# Fitting a two-helix minibinder to an ATP-binding cassette protein

The target was an ATP-binding cassette domain-containing protein from Mycoplasmopsis synoviae: MDNLNVYSFLKEIPYGSLLPNEEFKSLSVKNLTLGFGHMQVFKDFNLKVLPNQKVLIQSESGCGKSTLAKIIVNLNNDDYLGEIFYNKNKYNSDTVTVNKISFLSEESILFHDYKVQDIFEFSKLENLEKEKLLEIFQIDFWNENQEFKDLSLRQKQRLLVLKSYIENKDIKIYDESFANIDAKTRNKIIKSLLKSDKTMIIISHHMPKNLVSLFDQVINL

The starting design was a 64-residue minibinder with two helices: GLTYEEKLEEIDKVRKEYSPELKKLKKIIKDAKKAGDEEKKERAQQEYKTLEFHLMKVVVKILS

In silico complex, binder last:
Amino acid sequence: MDNLNVYSFLKEIPYGSLLPNEEFKSLSVKNLTLGFGHMQVFKDFNLKVLPNQKVLIQSESGCGKSTLAKIIVNLNNDDYLGEIFYNKNKYNSDTVTVNKISFLSEESILFHDYKVQDIFEFSKLENLEKEKLLEIFQIDFWNENQEFKDLSLRQKQRLLVLKSYIENKDIKIYDESFANIDAKTRNKIIKSLLKSDKTMIIISHHMPKNLVSLFDQVINL
Amino acid sequence: GLTYEEKLEEIDKVRKEYSPELKKLKKIIKDAKKAGDEEKKERAQQEYKTLEFHLMKVVVKILS
């Protein structure tokens, strides 16, 4: 794909319709059905997420769990049956979720090109609160001028989880966002997330049993 | 179809296409915050996030 084709594609994509500026009451996935060729990934799958709930989705299948996350944020390119609702508002192909949902995935790492300090530019946090979060997330590489691209994968994951956490969004979706973090640091971060008043969907291959018990809903795919 | 390396190259090109506008919006946000112009700050933040959403959508398509 040449630069002209990519540029033309960008100019022709409509910005879409943001989710309405309402108080969050629920996110609903209704009768989701999706297959790839002969494989049926979902059949009549249902999920309802309420404010402050912590939802764990576990799956041995890599394809199914990442696809669900992308469907919920309306980034999926594959056709599916079923409906997604933010409150009473049904999704359509033009729905843009970024004002209400924070999504962290493996792809998120690929398009961040900024300095480490810019993580906080979308927040109203005071310095004391910033320091507490940097400690909890074990961000000992904090440097106002350090570029995100120069960080290790482990450092990038911790920083991106922190970025998603501090964003003022109704729902946080963490899709395999802890796989490259050491077990001790990961458990500390996850415990801190689960104690918050944030609404979260965590999608993970394996979650330690002592952490599983802290979730309000546990769904095995 | 494209190889994985070719997909990464396309993603880098797309990121570079979006980068000037994303940087412009970040400056507008910082300036509006310093000036106390809450309305301008919120509009620019929304535009930034919408543009980032479109970038993510393109990246997901390239990788699919």

The site considered here combined helices, loops and part of a strand of the target. Its nonpolar side chains included Leu18, Leu75, Val96, Val98, Phe111 and Phe122. Among them lay polar and charged residues, including His112, Asp113, Asp118, Glu121 and Lys169.

Every structure and effect described below was computed rather than measured. Each design was made from the best one available at the time, called the current lead, and its substitutions were carried forward only if it outperformed that lead.

## Along the two binder helices

K13Q left predicted affinity about where it had been. The substitution replaced a positive side chain on the binder's first helix with a neutral amide. Neither version could be placed reliably on the target, so there were no contacts to compare, and the starting design remained the current lead.

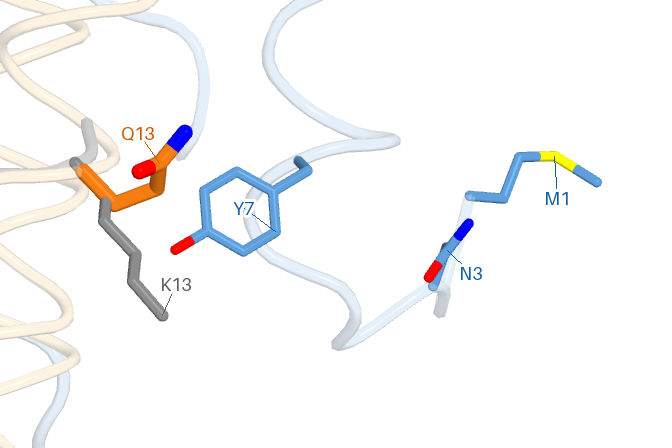
The K13Q substitution, with the old side chain in gray, the new one in orange, and target residues Met1, Asn3 and Tyr7 in blue. In every panel, a dashed line is a polar contact in that particular model; a bond that most other predictions lack is treated as absent in the text.

With S19N, the binder was about as likely to bind as before, by the model. A small hydroxyl-bearing side chain on the first helix became a larger amide, preserving the capacity for hydrogen bonding. The binding arrangement stayed uncertain, and the binder kept Ser19.

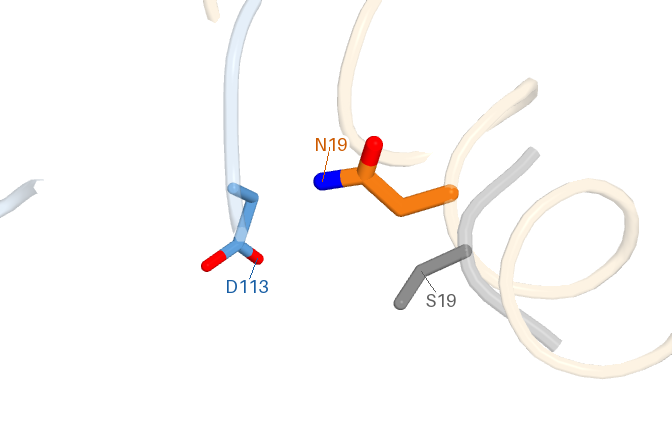
The S19N substitution, shown with target Asp113.

L55V performed on a par with the current lead in silico. Valine made this position on the second helix smaller while keeping it nonpolar. Again no dependable complex emerged, and the substitution was set aside.

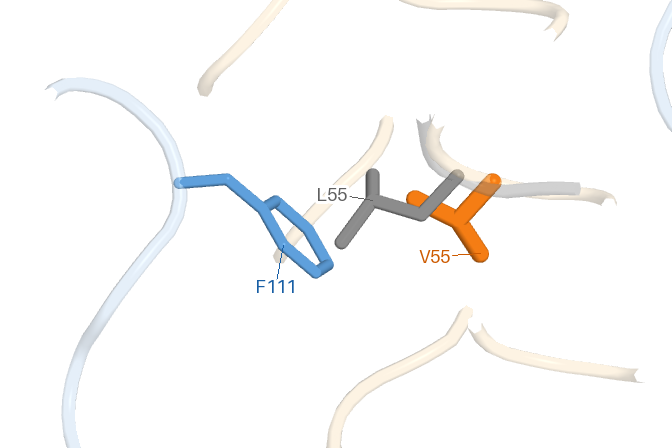
The L55V substitution, shown with target Phe111.

For E52K+V60A+L63Y, predicted affinity fell. The design reversed a charge, trimmed a nonpolar side chain and added an aromatic ring, all on the second helix. Without a trustworthy placement before or after, the loss could not be traced to any contact or single substitution. None of the three was kept.

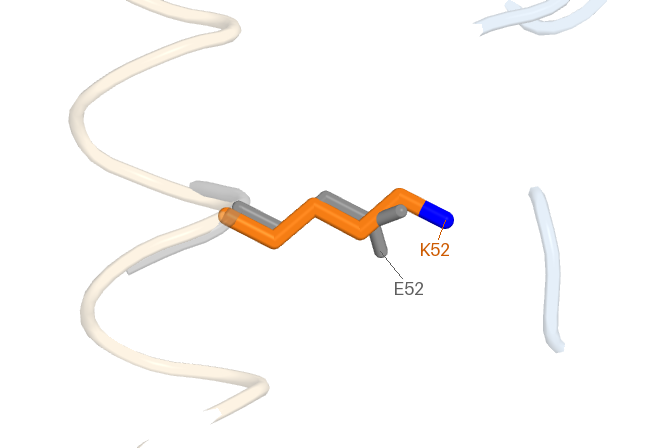
The E52K substitution, with the old binder laid onto the new pose and no target residue near enough to be drawn.

## The surface around target Leu18, Leu75 and Val98

T50V made the binder more likely to bind, by the model. The complex now had a well-defined arrangement, in which binder Val50 rested against target Leu18. Threonine and valine have nearly the same shape, but valine carries a methyl group in place of the hydroxyl. Burying a hydroxyl against leucine costs hydrogen bonds to water and offers no replacement, so a fully nonpolar side chain plausibly suited this surface better. The design became the current lead.

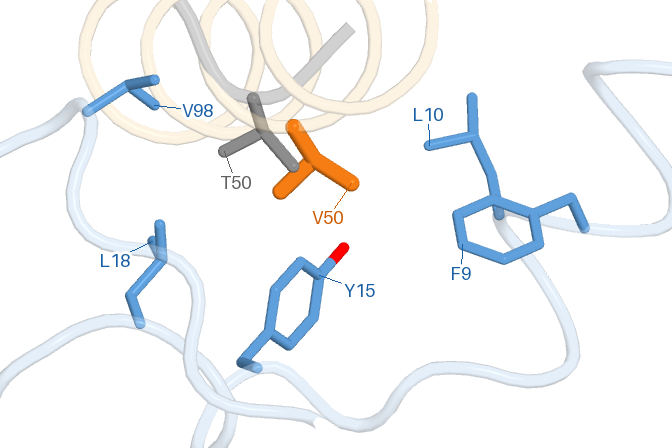
The T50V substitution, shown with target Phe9, Leu10, Tyr15, Leu18 and Val98.

F53Y+H54F outperformed the current lead in silico. Binder Phe53 had lain against target Asn74, Leu75, Val96 and Val98. Tyrosine preserved the packing with the leucine and valines and added hydrogen bonding to the backbone of target Val73 and Asn74. Next to it, binder His54 had touched target Phe9 and Ile13, whereas the new phenylalanine met target Ile13 and Val96.

Contacts shifted elsewhere too. Binder Gln45 and Lys49 gained packing against target Phe122, while the lysine left target Asn99 and binder Val50 left target Leu18. Tyrosine seemed well matched to a nonpolar patch edged by accessible backbone, but this design could not separate its effect from that of H54F. Both substitutions were carried forward.

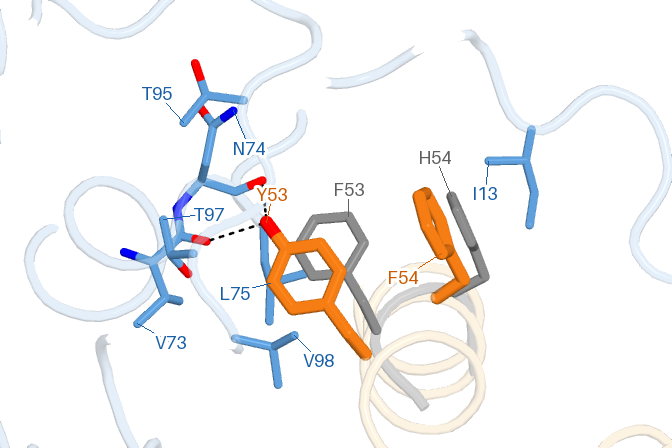
The F53Y+H54F substitutions, shown with target Ile13, Val73, Asn74, Leu75 and Val98.

Predicted affinity rose with I11V+K49M. Binder position 11 only grazed target Leu110 with either side chain. Binder Lys49 had packed against target Val98, Phe122 and Lys169, which brought two positive charges close together. Methionine, long and flexible but uncharged, kept the contact with target Val98 without that repulsion. This was a plausible source of the gain, although neither substitution was tested alone. Binder Phe54 also lost its contact with target Ile13. The design became the current lead.

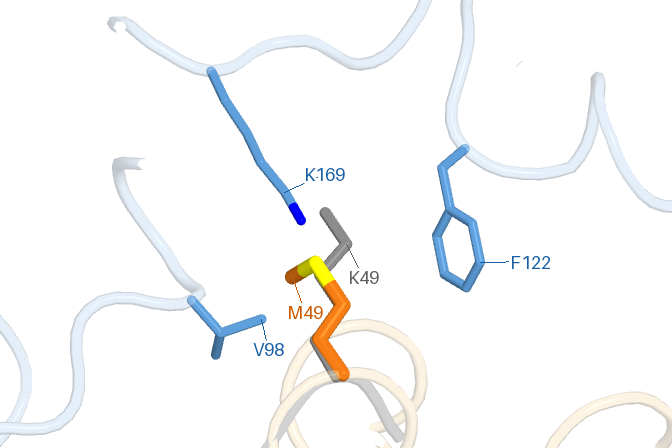
The K49M substitution, shown with target Val98, Phe122 and Lys169.

The Q46W+Y53I design was far less likely to bind, by the model. In the current lead, binder Gln46 touched target Leu18, and binder Tyr53 combined nonpolar packing with hydrogen bonds to the target backbone. After the substitutions, the binder no longer had a reliable placement. Isoleucine lacks both the reach and the hydroxyl of tyrosine, and tryptophan may have been too bulky at position 46. Either could have contributed, and both were discarded.

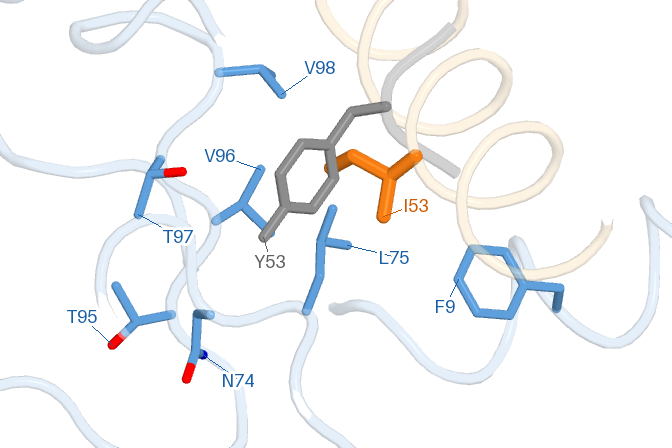
The Y53I substitution, shown with target Asn74, Leu75, Val96 and Val98.

## The first helix near target Asp118

K26M raised predicted affinity. Binder Lys26 had formed a salt bridge with target Asp118 and a hydrogen bond to the backbone of target Asp113. Methionine gave up both and lay against target Asp118, Glu121 and Phe122. Elsewhere, binder Phe54 regained target Ile13, while packing was lost between binder Arg15 and target Asp113 and between binder Ile29 and target Glu121.

Surface salt bridges compete with water and can be worth less than they appear. Covering the target's phenylalanine ring and the carbon atoms of its acidic side chains may therefore have outweighed the lost polar bonds. Met26 joined the current lead.

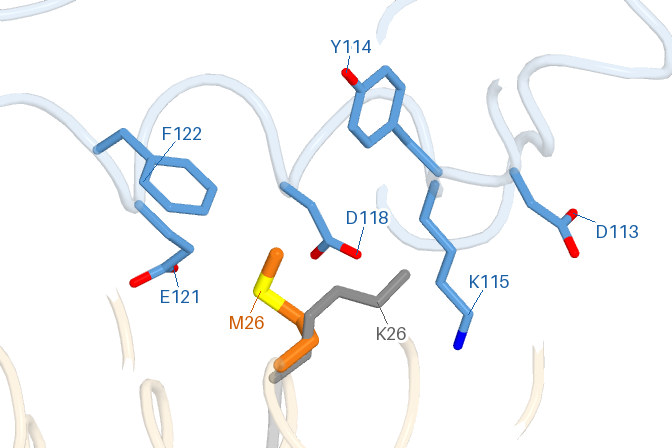
The K26M substitution, shown with target Asp113, Asp118, Glu121 and Phe122.

In silico, K24R made no appreciable difference. Neither lysine nor arginine at this binder position held a consistent contact with the target, and the charge was unchanged. Binder Leu51 lost its packing against target Leu10 at no evident cost. The current lead was retained.

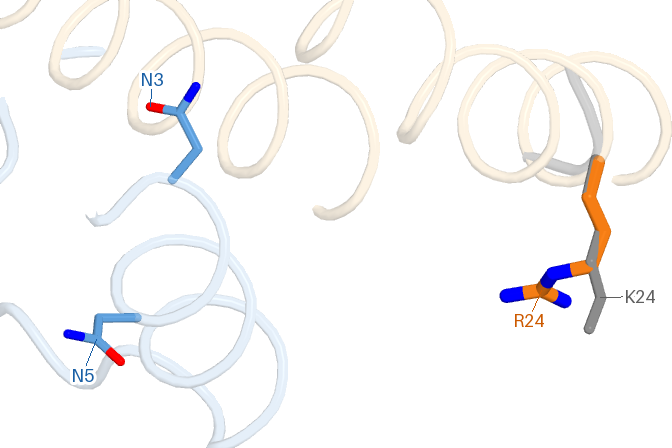
The K24R substitution, shown with target Asn3 and Asn5.

## Between target Leu75 and Phe111, and the binder's periphery

Predicted affinity held steady with M56E. Binder Met56 had contacted target Leu75, Glu107, Ser108 and Phe111. Glutamate packed against target Leu75, Phe103 and Phe111 and formed a hydrogen bond with target Ser105. The new bond may have roughly offset the cost of bringing a charge among nonpolar groups. The design did not replace the current lead.

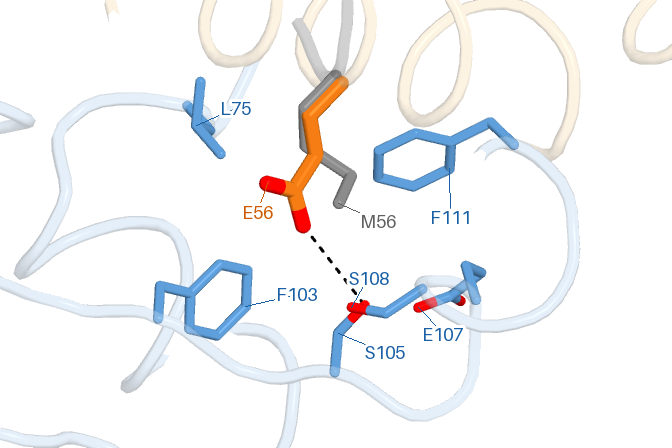
The M56E substitution, shown with target Leu75, Phe103, Ser105 and Phe111.

Y18L+M56N was neither more nor less likely to bind, by the model. Binder Tyr18 had no lasting target contact, and leucine in its place only brushed target Leu10. Binder Asn56 retained target Leu75 and Phe111 but lost methionine's contacts with target Glu107 and Ser108. Unless the two substitutions offset each other, position 56 appeared to tolerate quite different side chains. Neither was kept.

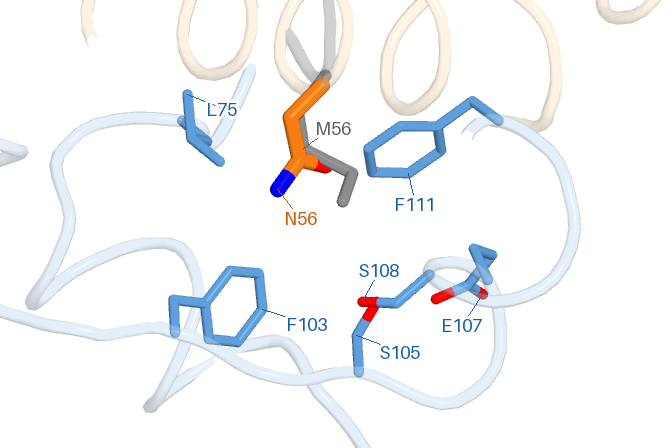
The M56N substitution, shown with target Leu75, Glu107, Ser108 and Phe111.

R43K roughly matched the current lead in silico. The substitution conserved a positive charge at a binder position where neither side chain engaged the target consistently, which probably explained the lack of effect. The current lead stayed as it was.

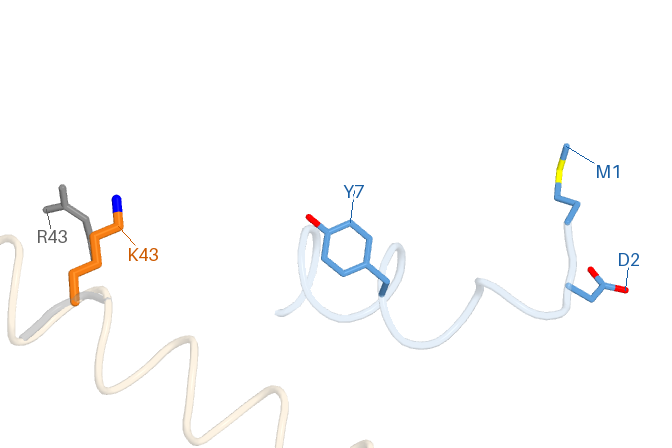
The R43K substitution, shown with target Met1, Asp2 and Tyr7.

With V14A+R43K+M56E, predicted affinity rose. Binder positions 14 and 43 had no persistent target contacts before or after. Binder Glu56 kept methionine's packing against target Leu75 and Phe111 and exchanged target Glu107 and Ser108 for Phe103, this time without a hydrogen bond to target Ser105. Binder Phe54 lost contact with target Ile13.

R43K and M56E had each been neutral alone, which pointed to V14A or to the combination. Alanine favors helices more than valine does and may have steadied the first helix, but the contacts did not explain the gain. All three substitutions were carried forward.

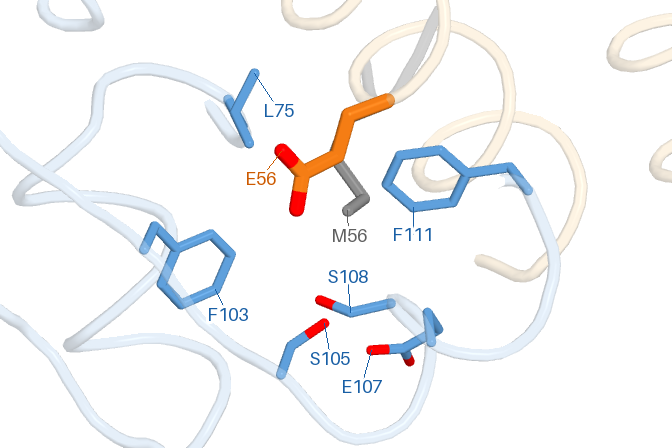
The M56E substitution, shown with target Leu75, Phe103, Glu107, Ser108 and Phe111.

## Polar contacts around the nonpolar patches

Q45I+E52T+V59W underperformed in silico by a wide margin. Binder Gln45 had hydrogen-bonded to the backbone of target Glu121 and packed against target Phe122, whereas isoleucine scarcely reached either. Binder Glu52 had both packed against and hydrogen-bonded to target His112, but the shorter threonine found no regular partner. Tryptophan at position 59 contacted target Phe111, as valine had.

Binder Tyr53 gained a hydrogen bond to the backbone of target Thr95, but binder Ile29, Phe54 and Leu55 lost their respective contacts with target Phe122, Tyr15 and Phe111. The missing polar bonds, the added bulk or both may have disturbed the fit across the interface. The design was discarded.

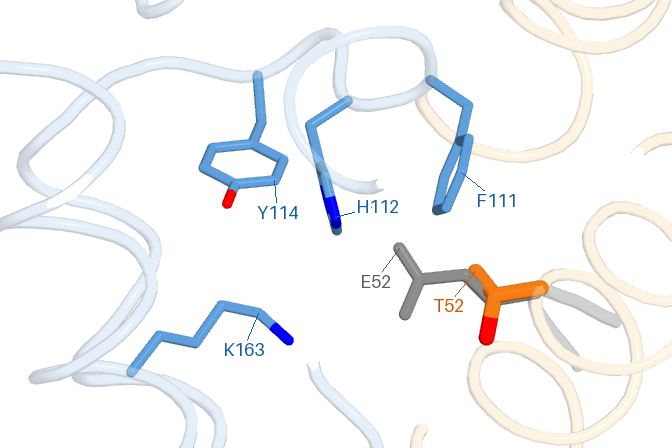
The E52T substitution, shown with target Phe111, His112, Tyr114 and Lys163.

By the model, K30Q+V59L made binding less likely. Binder Lys30 had formed a salt bridge with target Asp118. Glutamine replaced it with a hydrogen bond while still touching target Glu121. At binder position 59, leucine met target Glu107 instead of Phe111. Binder Val11 gained packing against target Leu110 and binder Glu56 bonded to target Ser105, while binder Glu52 lost its packing against target His112.

Removing a positive charge beside acidic residues could have caused the decline, as could moving a nonpolar side chain off an aromatic ring. The two effects could not be separated, and neither substitution was kept.

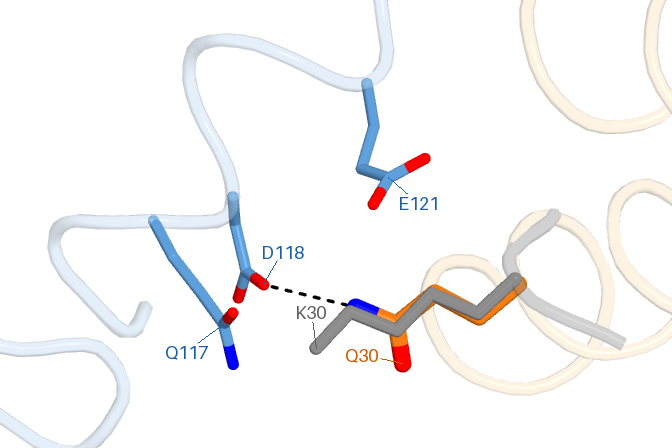
The K30Q substitution, shown with target Gln117, Asp118 and Glu121.

R15W+Y18F+Y53F lowered predicted affinity. Binder Arg15 had lain against target Phe111 and formed a salt bridge with target Asp113. Tryptophan covered target Phe111, His112 and Asp113 and hydrogen-bonded to the aspartate, but supplied no complementary charge. Binder Phe18 reached target Val6 and Leu10, where tyrosine had made no stable contact. Binder Phe53 kept the nonpolar packing but lost the hydrogen bonds to the backbone of target Val73 and Asn74, and binder Glu52 stopped packing against target His112.

The added nonpolar contact apparently did not make up for the lost interactions, though no single substitution could be blamed. The current lead was retained.

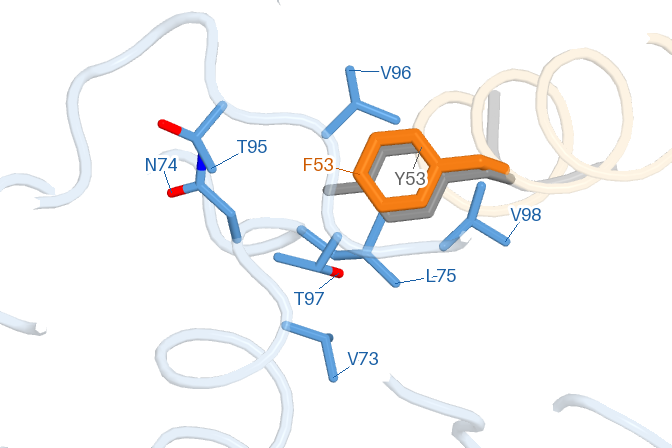
The Y53F substitution, shown with target Val73, Asn74, Leu75, Val96 and Val98.

## The interface as a whole

The best design carried I11V+V14A+K26M+R43K+K49M+T50V+F53Y+H54F+M56E. It far outperformed the starting design in silico, and its interface was predicted with confidence.

Its sequence was: GLTYEEKLEEVDKARKEYSPELKKLMKIIKDAKKAGDEEKKEKAQQEYMVLEYFLEKVVVKILS

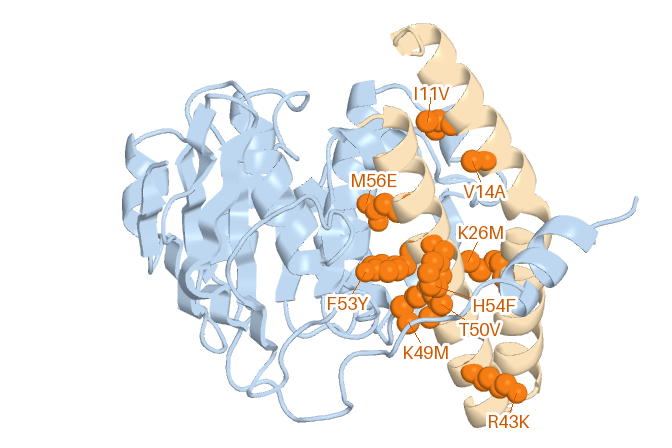
The whole final complex, with the target in pale blue, the binder in pale orange and the side chains that differ from the start as orange spheres.

The predictions favored a binder that covered the target's nonpolar patches. On target Leu75, Val96 and Val98, the preferred residue was binder Tyr53, whose hydroxyl also reached the target backbone, with binder Phe54 alongside on target Tyr15. Target Phe122 was met by flexible, uncharged methionines at binder positions 26 and 49, together with binder Ile29 and Tyr48. Target Phe111 was covered by the aliphatic binder residues Leu55 and Val59 and by the more tolerant position 56. Valine was favored over threonine at binder position 50, although its contact with target Leu18 did not persist.

Around these patches, the predictions favored complementary charges and long polar side chains. Binder Arg15, Lys30, Lys33 and Glu38 paired with target Asp113, Asp118, Glu121 and Lys124, respectively. Binder Gln45 bonded to the target backbone, and binder Glu52 to target His112. Not every salt bridge was worth keeping, since methionine outperformed lysine in silico at position 26.

The predictions argued against placing a positive charge beside target Lys169, replacing binder Tyr53, shortening binder Gln45 or Glu52, neutralizing binder Arg15 or Lys30, and enlarging binder positions 46 or 59. Each of these cautions came from a design with several substitutions and so remained an inference.